The target is a UspA domain-containing protein from an unclassified Alicyclobacillus.

Target sequence: MKKILLATDGSDSAMHAASVANQWMEAWPEAKLEMVYVTQVYSAAVGSNISVDFAEELARDVEARFTAAFEGKLDRVAFSHVTDVASPAIVLSRIAEQDNFDMIIVGSHGRSAINRMVLGSVSHGLVNRAKVPVLVVRN

Starting nanobody, numbered sequentially along the chain: DVQLQESGGGLVQAGGSLRLSCAASGSTRSFYEMGWWRQAPGKEREFVARIFSSGITDLADSVKGRFTISIDSAENTLALQMNRLKPEDTAVYYCFADRSGDYWGQGTQVTVSS

A model of the two together, with the target as the first chain:
């Protein structure tokens, strides 16, 4: 285990997934982790529906909170904010394949989860699309 | 698709200062670390300084107290402030970054005259 992709939207579910990822990094001392926060923008109004300053402010808050979860391993983690018209599941699947990640770790639900589903849209999309192992962390 | 471009090298007298810069382009994703390595004529490339994504820094013993490494997050540029330069600091200085492999700049010459 050398490269782990942690998908995060800043939710409590994603924070629980971060805790699990931290345990995996304990088990594999040489593993590196990239945390990826995806902001999806709509093609008809790319950039106009989400203020660049507001999106960056949210990303900095997510970065600070999630980076703190990996205290003692900060030479082995990186945080990226990615803005794309494609869905988070598509973006994360592309990154994992292109950069040869060994696995994706994701929370089961997002920030606005509705308890009608076992899996949120991102975790469901990753299970269906990713070419690498996906670890879905349940609450 | 990641490209690193160094600048700020040149000729300086012993005791002087230089500031090197490295601009990263071609990706919006973060690196695990960025840093500087140097190569003097006839020698192997040696570590100078690095900064991790977290902001933690590490410097070679030979430059501690004289060199400072930093990132300008607004400009997405890596900087190396080199003070109290010695003739022994003469080398080609390379920018380095790590994410899914190693990326290297073209190098910038630093020459310290006695």
């Amino acid at each position: 285990m050398k490269k782990i992709l942690l998908a995060t939207d800043g939710s409590d579910s994603a924070m629980h997934a971060a805790s699990v990822a931290n345990q995996w990094m304990e088990a594999w001392p040489e593993a590196k982790l990239e945390m990826v926060y995806v902001t999806q923008v709509y093609s008809a109004a790319v950039g106009s529906n989400i203020s660049v300053d507001f999106a960056e402010e949210l990303a900095r808050d997510v970065e600070a909170r999630f980076t703190a979860a990996f205290e003692g391993k900060l030479d082995r983690v990186a945080f990226s904010h990615v803005t794309d018209v494609a869905s988070p599941a598509i973006v994360l699947s592309r990154i994992a394949e292109q950069d040869n990640f060994d696995m994706i770790i994701v929370g089961s639900h997002g920030r606005s989860a509705i308890n009608r589903m076992v899996l949120g849209s991102v975790s469901h999309g990753l299970v269906n699309r990713a070419k690498v192992p996906v670890l879905v962390v349940r609450n | 698709d990641v490209q690193l471009q160094e600048s700020g090298g040149g000729l300086v007298q012993a005791g002087g200062s230089l500031r090197l810069s490295c601009a990263a382009s071609g990706s919006t994703r973060s690196f695990y670390e960025m840093g500087w390595w140097r190569q003097a004529p006839g020698k192997e490339r040696e570590f100078v300084a690095r900064i991790f994504s977290s902001g933690i820094t590490d410097l070679a013993d030979s430059v501690k107290g004289r060199f400072t490494i930093s990132i300008d997050s607004a400009e997405n540029t890596l900087a190396l402030q080199m003070n109290r330069l010695k003739p022994e600091d003469t080398a080609v200085y390379y920018c380095f970054a790590d994410r899914s492999g190693d990326y290297w700049g073209q190098g910038t010459q630093v020459t310290v005259s006695s």

All structures and binding effects described here were predicted by a model, not measured in an experiment.

## Round 1: S53Y

S53Y, in the nanobody's CDR2 loop, came out ahead of the starting design in the prediction and became the reference, the design to beat. Ser53 had only rested against target Ala78. Tyrosine kept that contact, extended to target Glu63 and Phe79, and hydrogen-bonded to Glu63 and the Phe79 backbone. A large ring with a polar tip probably reached surface that serine was too short to use.

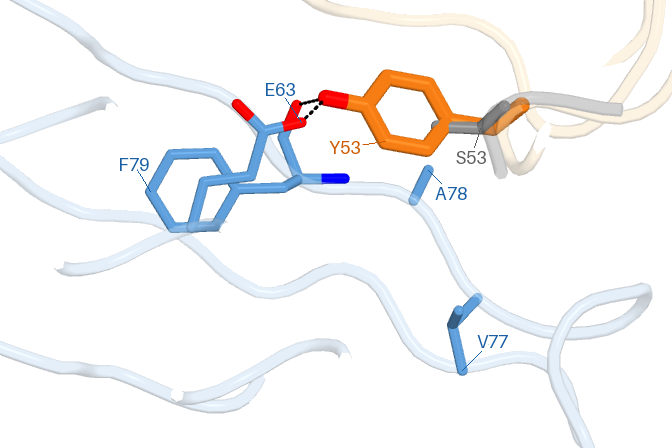
S53Y beside target Glu63, Ala78 and Phe79, with the old side chain in gray, the new one in orange and target residues in blue. Here and below, any dashes link polar atoms that lie close in one sampled model; a bond that most other predictions lack is treated as absent in the text.

## Round 2: R29N and F52Y

With R29N in CDR1 and F52Y in CDR2, the modelled interaction got much weaker, and neither was kept. Binder Arg29 had formed salt bridges with target Glu34 and Asp99 while lying against Ser80 and Ile95, and binder Phe52 had touched target Asp75. The variant could not be placed reliably on the target. A short, neutral asparagine cannot replace those salt bridges, though this round alone could not separate the two substitutions.

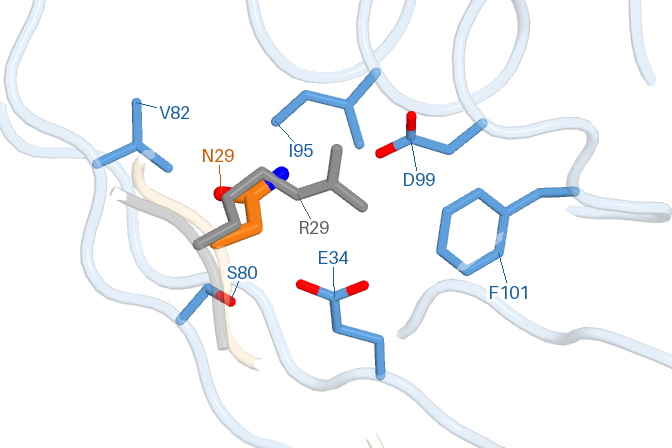
R29N with target Glu34, Ser80, Ile95 and Asp99.

## Round 3: F52Y

On its own, F52Y left the prediction about level, so the reference stayed. Either ring leaned on target Asp75, and the added hydroxyl made no new contact. This pointed to R29N as the likely cause of the previous round's drop.

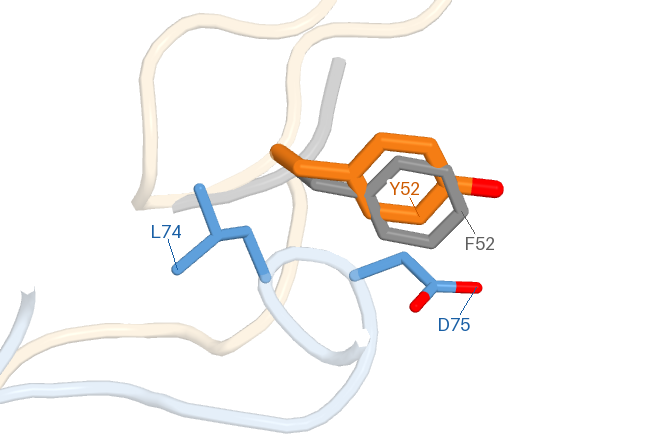
F52Y next to target Leu74 and Asp75.

## Round 4: R99E

R99E, in CDR3, fell far behind in the prediction and was dropped. The binder's Arg99 had formed a salt bridge with the target's Asp99, whereas the glutamate variant had no dependable binding arrangement. Putting a negative charge near an acidic part of the target plausibly turned attraction into repulsion.

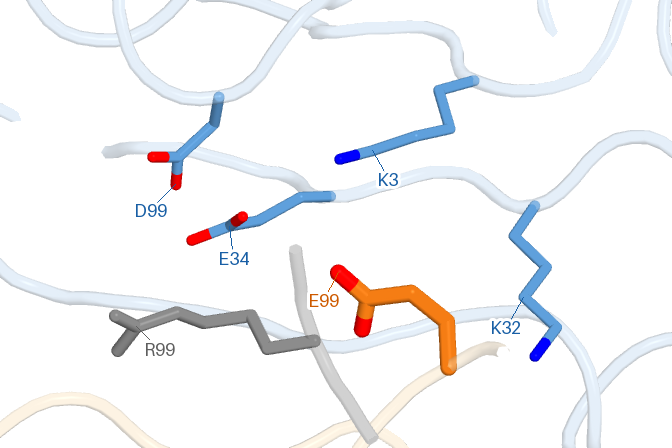
R99E laid onto the earlier design's pose, with target Lys3, Lys32, Glu34 and Asp99.

## Round 5: Y32K

The CDR1 substitution Y32K made the modelled interaction far weaker and was discarded. Binder Tyr32 had lain across target Lys32, Leu33, Glu34, Val77 and Ala78, with a hydrogen bond to the Glu34 backbone. With lysine, the model was unsure where the nanobody sat. A thin, charged chain probably could not cover these strand residues as a broad ring did.

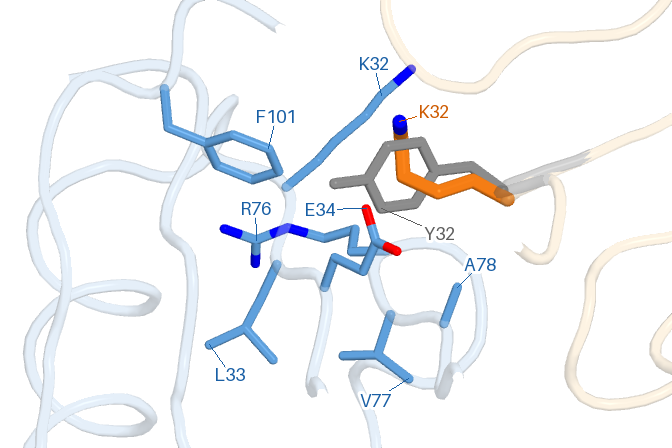
Y32K among target Lys32, Leu33, Glu34, Val77 and Ala78.

## Round 6: Y32P and F52Y

Pairing Y32P with F52Y put the design far behind in the prediction, and the reference held. No trustworthy complex emerged, so the new contacts were unknown. Since F52Y alone had been neutral, proline was the likely culprit. Like lysine, it removed the aromatic ring at binder position 32, and it may also have constrained the loop's backbone.

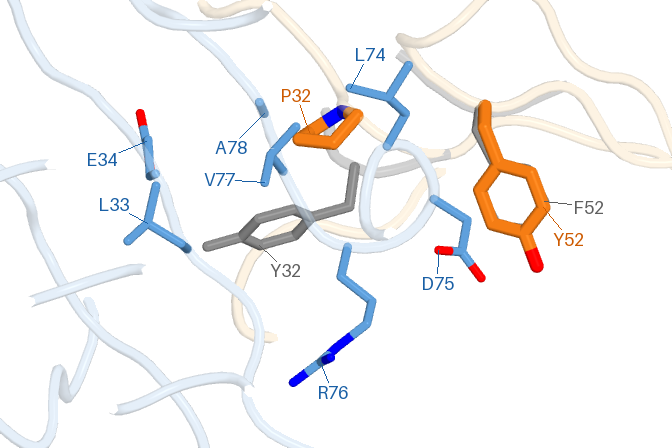
Y32P and F52Y laid onto the earlier design's pose, with target Leu33, Glu34 and Leu74 through Ala78.

## Round 7: T28Q

The modelled interaction got stronger with T28Q, in CDR1, which joined S53Y in the reference. Thr28 had made no lasting contact with the target. Glutamine settled against target Val82 and hydrogen-bonded to both the backbone and the side chain of Thr83. Its extra length apparently brought an amide, able to donate and accept hydrogen bonds, within reach of this strand.

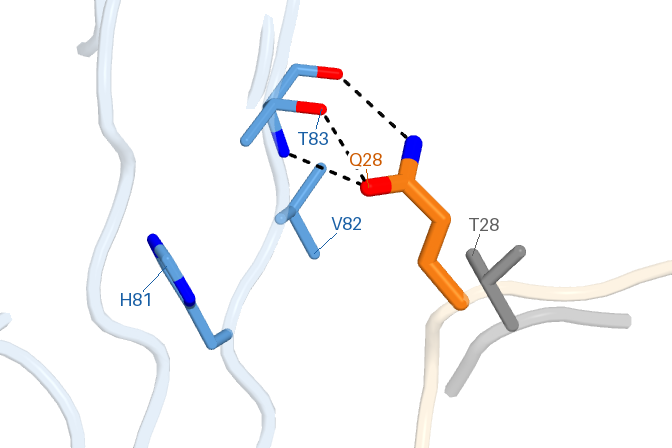
T28Q alongside target His81, Val82 and Thr83.

## Round 8: F52Y and I56R

Together, the CDR2 substitutions F52Y and I56R came out ahead in the prediction, and both were carried forward. Binder Ile56 had only grazed target Leu74 and Asp75, but arginine formed a salt bridge with Asp75. Binder Tyr52 touched that aspartate as phenylalanine had, while binder Ser54 lost a hydrogen bond to the backbone of target Leu74. Given the earlier neutral result for F52Y, the new charge pair was the likelier source of the gain, although I56R was never tried alone.

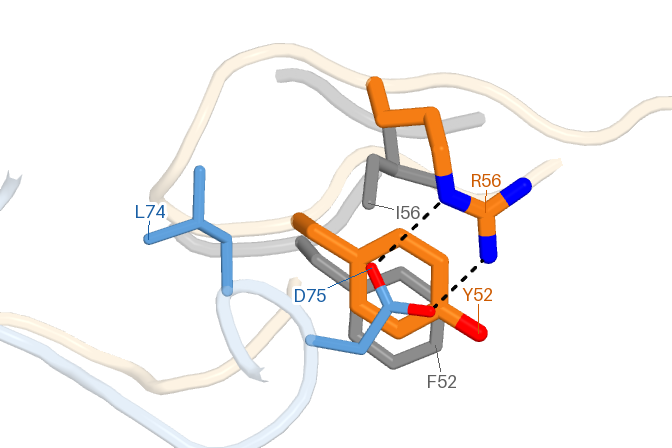
F52Y and I56R with target Leu74 and Asp75.

## Round 9: Y53M

Y53M weakened the modelled interaction, so tyrosine stayed in CDR2. Methionine still met target Ala78 and Phe79 and added Val77, but the hydrogen bonds to Glu63 and the Phe79 backbone disappeared. Hydrophobic bulk thus seemed to supply only part of what tyrosine offered here.

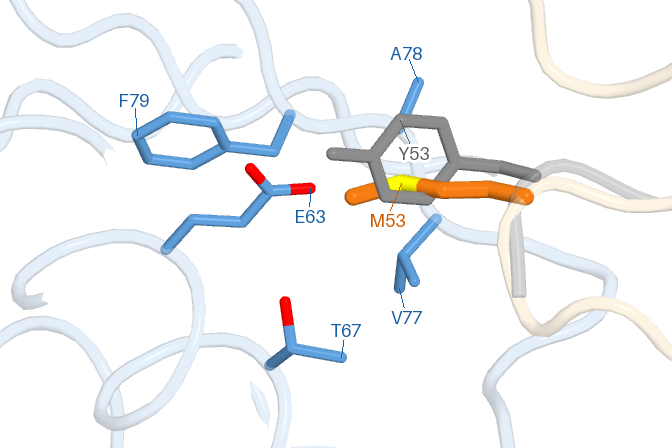
Y53M near target Glu63, Val77, Ala78 and Phe79.

## Round 10: R29S

The design with R29S finished far behind the reference in the prediction and was set aside. Serine scarcely reached target Glu34, Ser80 and Asp99, giving up arginine's salt bridges and its contact with Ile95. Binder Gln28 also lost a hydrogen bond to target Thr83. Binder Arg99 picked up salt bridges to the same acidic residues, but that did not make up the loss. As in round 2, position 29 appeared to need a long, positive side chain.

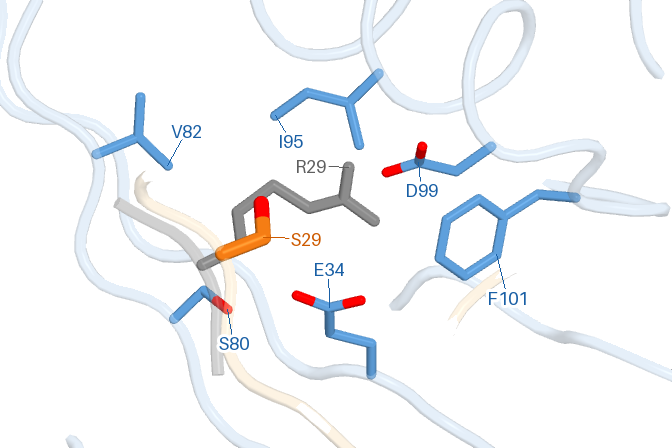
R29S with target Glu34, Ser80, Ile95 and Asp99.

## Round 11: Y53S and R56A

Combining Y53S and R56A left the modelled interaction much weaker, and the reference was unchanged. Back as serine, binder position 53 touched only target Ala78, losing Glu63 and Phe79. Binder Ala56 had no persistent contact in place of the salt bridge to target Asp75. Both losses probably mattered, but their shares could not be separated.

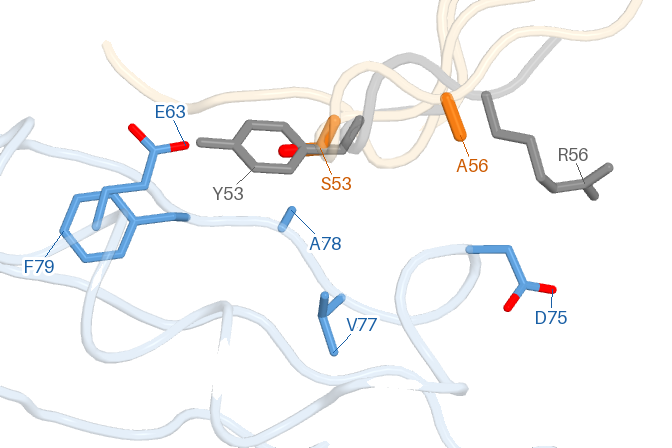
Y53S and R56A with target Glu63, Asp75, Ala78 and Phe79.

## Round 12: F31L

F31L, in CDR1, came out behind in the prediction and was not adopted. Phenylalanine and leucine both merely brushed target Ala78, so the contacts did not explain the result. The ring may have helped shape the loop between binder Ser30 and Tyr32.

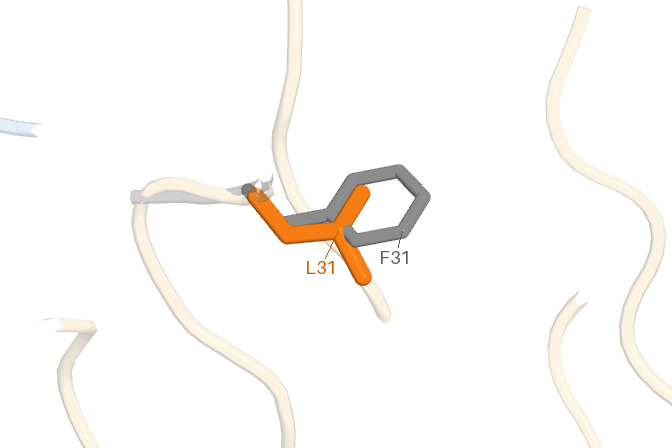
F31L, with no target residue close enough to be drawn.

## Round 13: Q28V

A large drop in the modelled interaction followed Q28V, and glutamine was retained. Valine, short and branched like the original threonine, found no stable partner, so this position's contacts with target Val82 and Thr83 vanished. Next door, binder Arg29 lost its salt bridge to target Glu34 and its contacts with Ser80 and Ile95. In CDR2, Tyr53 gained a hydrogen bond to target Thr67 and contact with Val77, and Ser54 gained a hydrogen bond to target Asp75. The pattern suggested that the nanobody had shifted at the expense of CDR1.

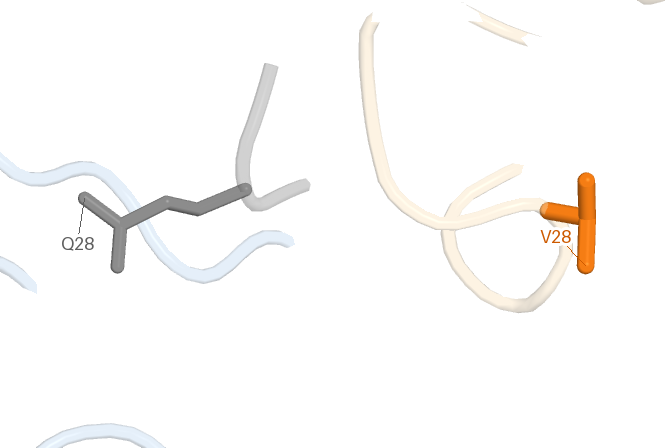
Q28V with the old binder laid onto the new pose and no target residue near enough to be drawn.

## Round 14: Y32F

Y32F was roughly even with the reference in the prediction and did not replace it. Phenylalanine covered the same target patch of Lys32, Leu33, Arg76, Val77 and Ala78, and touched Glu34 without hydrogen-bonding to its backbone. Binder Arg99 also gained a salt bridge to target Asp99. Set beside the lysine and proline variants, this suggested that the ring mattered more than its hydroxyl.

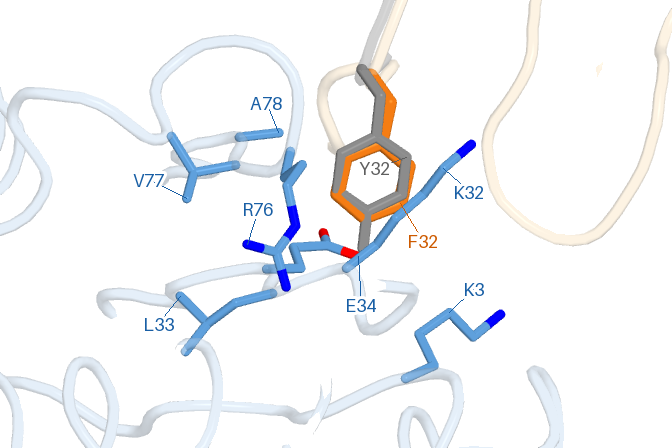
Y32F against target Lys32, Leu33, Glu34, Arg76, Val77 and Ala78.

## Round 15: R99K

With R99K in CDR3, the modelled interaction got weaker, and arginine stayed. In this reference, binder Arg99 only skimmed target Glu34 and Asp99, and lysine skimmed Asp99 alone. Elsewhere, binder Tyr53 lost its hydrogen bond to the backbone of target Phe79. The faint contacts at position 99 explained little, but positive charge alone seemed insufficient to replace arginine.

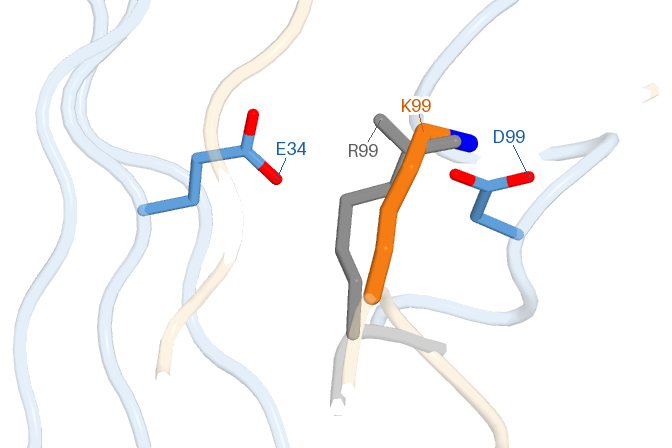
R99K near target Glu34 and Asp99.

## The resulting design

The best design was the reference set in round 8. Carrying T28Q, F52Y, S53Y and I56R, it came out far ahead of the starting nanobody in the prediction, and its interface was modelled with confidence.

Final sequence: DVQLQESGGGLVQAGGSLRLSCAASGSQRSFYEMGWWRQAPGKEREFVARIYYSGRTDLADSVKGRFTISIDSAENTLALQMNRLKPEDTAVYYCFADRSGDYWGQGTQVTVSS

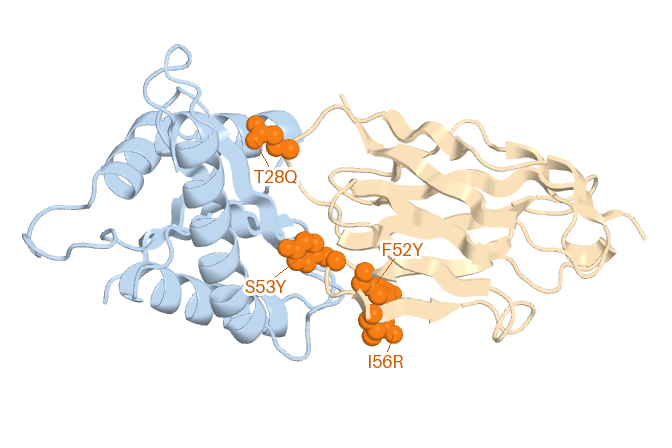
The whole final complex, with the target in pale blue, the binder in pale orange and the side chains that differ from the start as orange spheres.

## What this target wants from a binder

The predictions favored long, positive side chains facing the target's acidic residues: binder Arg29 against Glu34 and Asp99, and probably binder Arg56 against Asp75. Arginine was also preferred at binder position 99, despite its variable contacts.

They also favored an aromatic ring at binder position 32, where tyrosine and phenylalanine served about equally, and tyrosine at 53, which combined packing with hydrogen bonds to target Glu63 and Phe79. Glutamine at binder position 28 had the reach and polarity to engage target Thr83, while position 52 accepted either phenylalanine or tyrosine. The binder's Ser30, Ser54, Asp98 and Ser100 also contacted the target, with Asp98 pairing with target Lys32, but none was varied.

The changes to avoid, by these predictions, were short, neutral residues at binder position 29, loss of the aromatic ring at 32, valine at 28, glutamate at 99, and trimming 53 and 56 together. Methionine at 53, leucine at 31 and lysine at 99 carried smaller but clear predicted costs.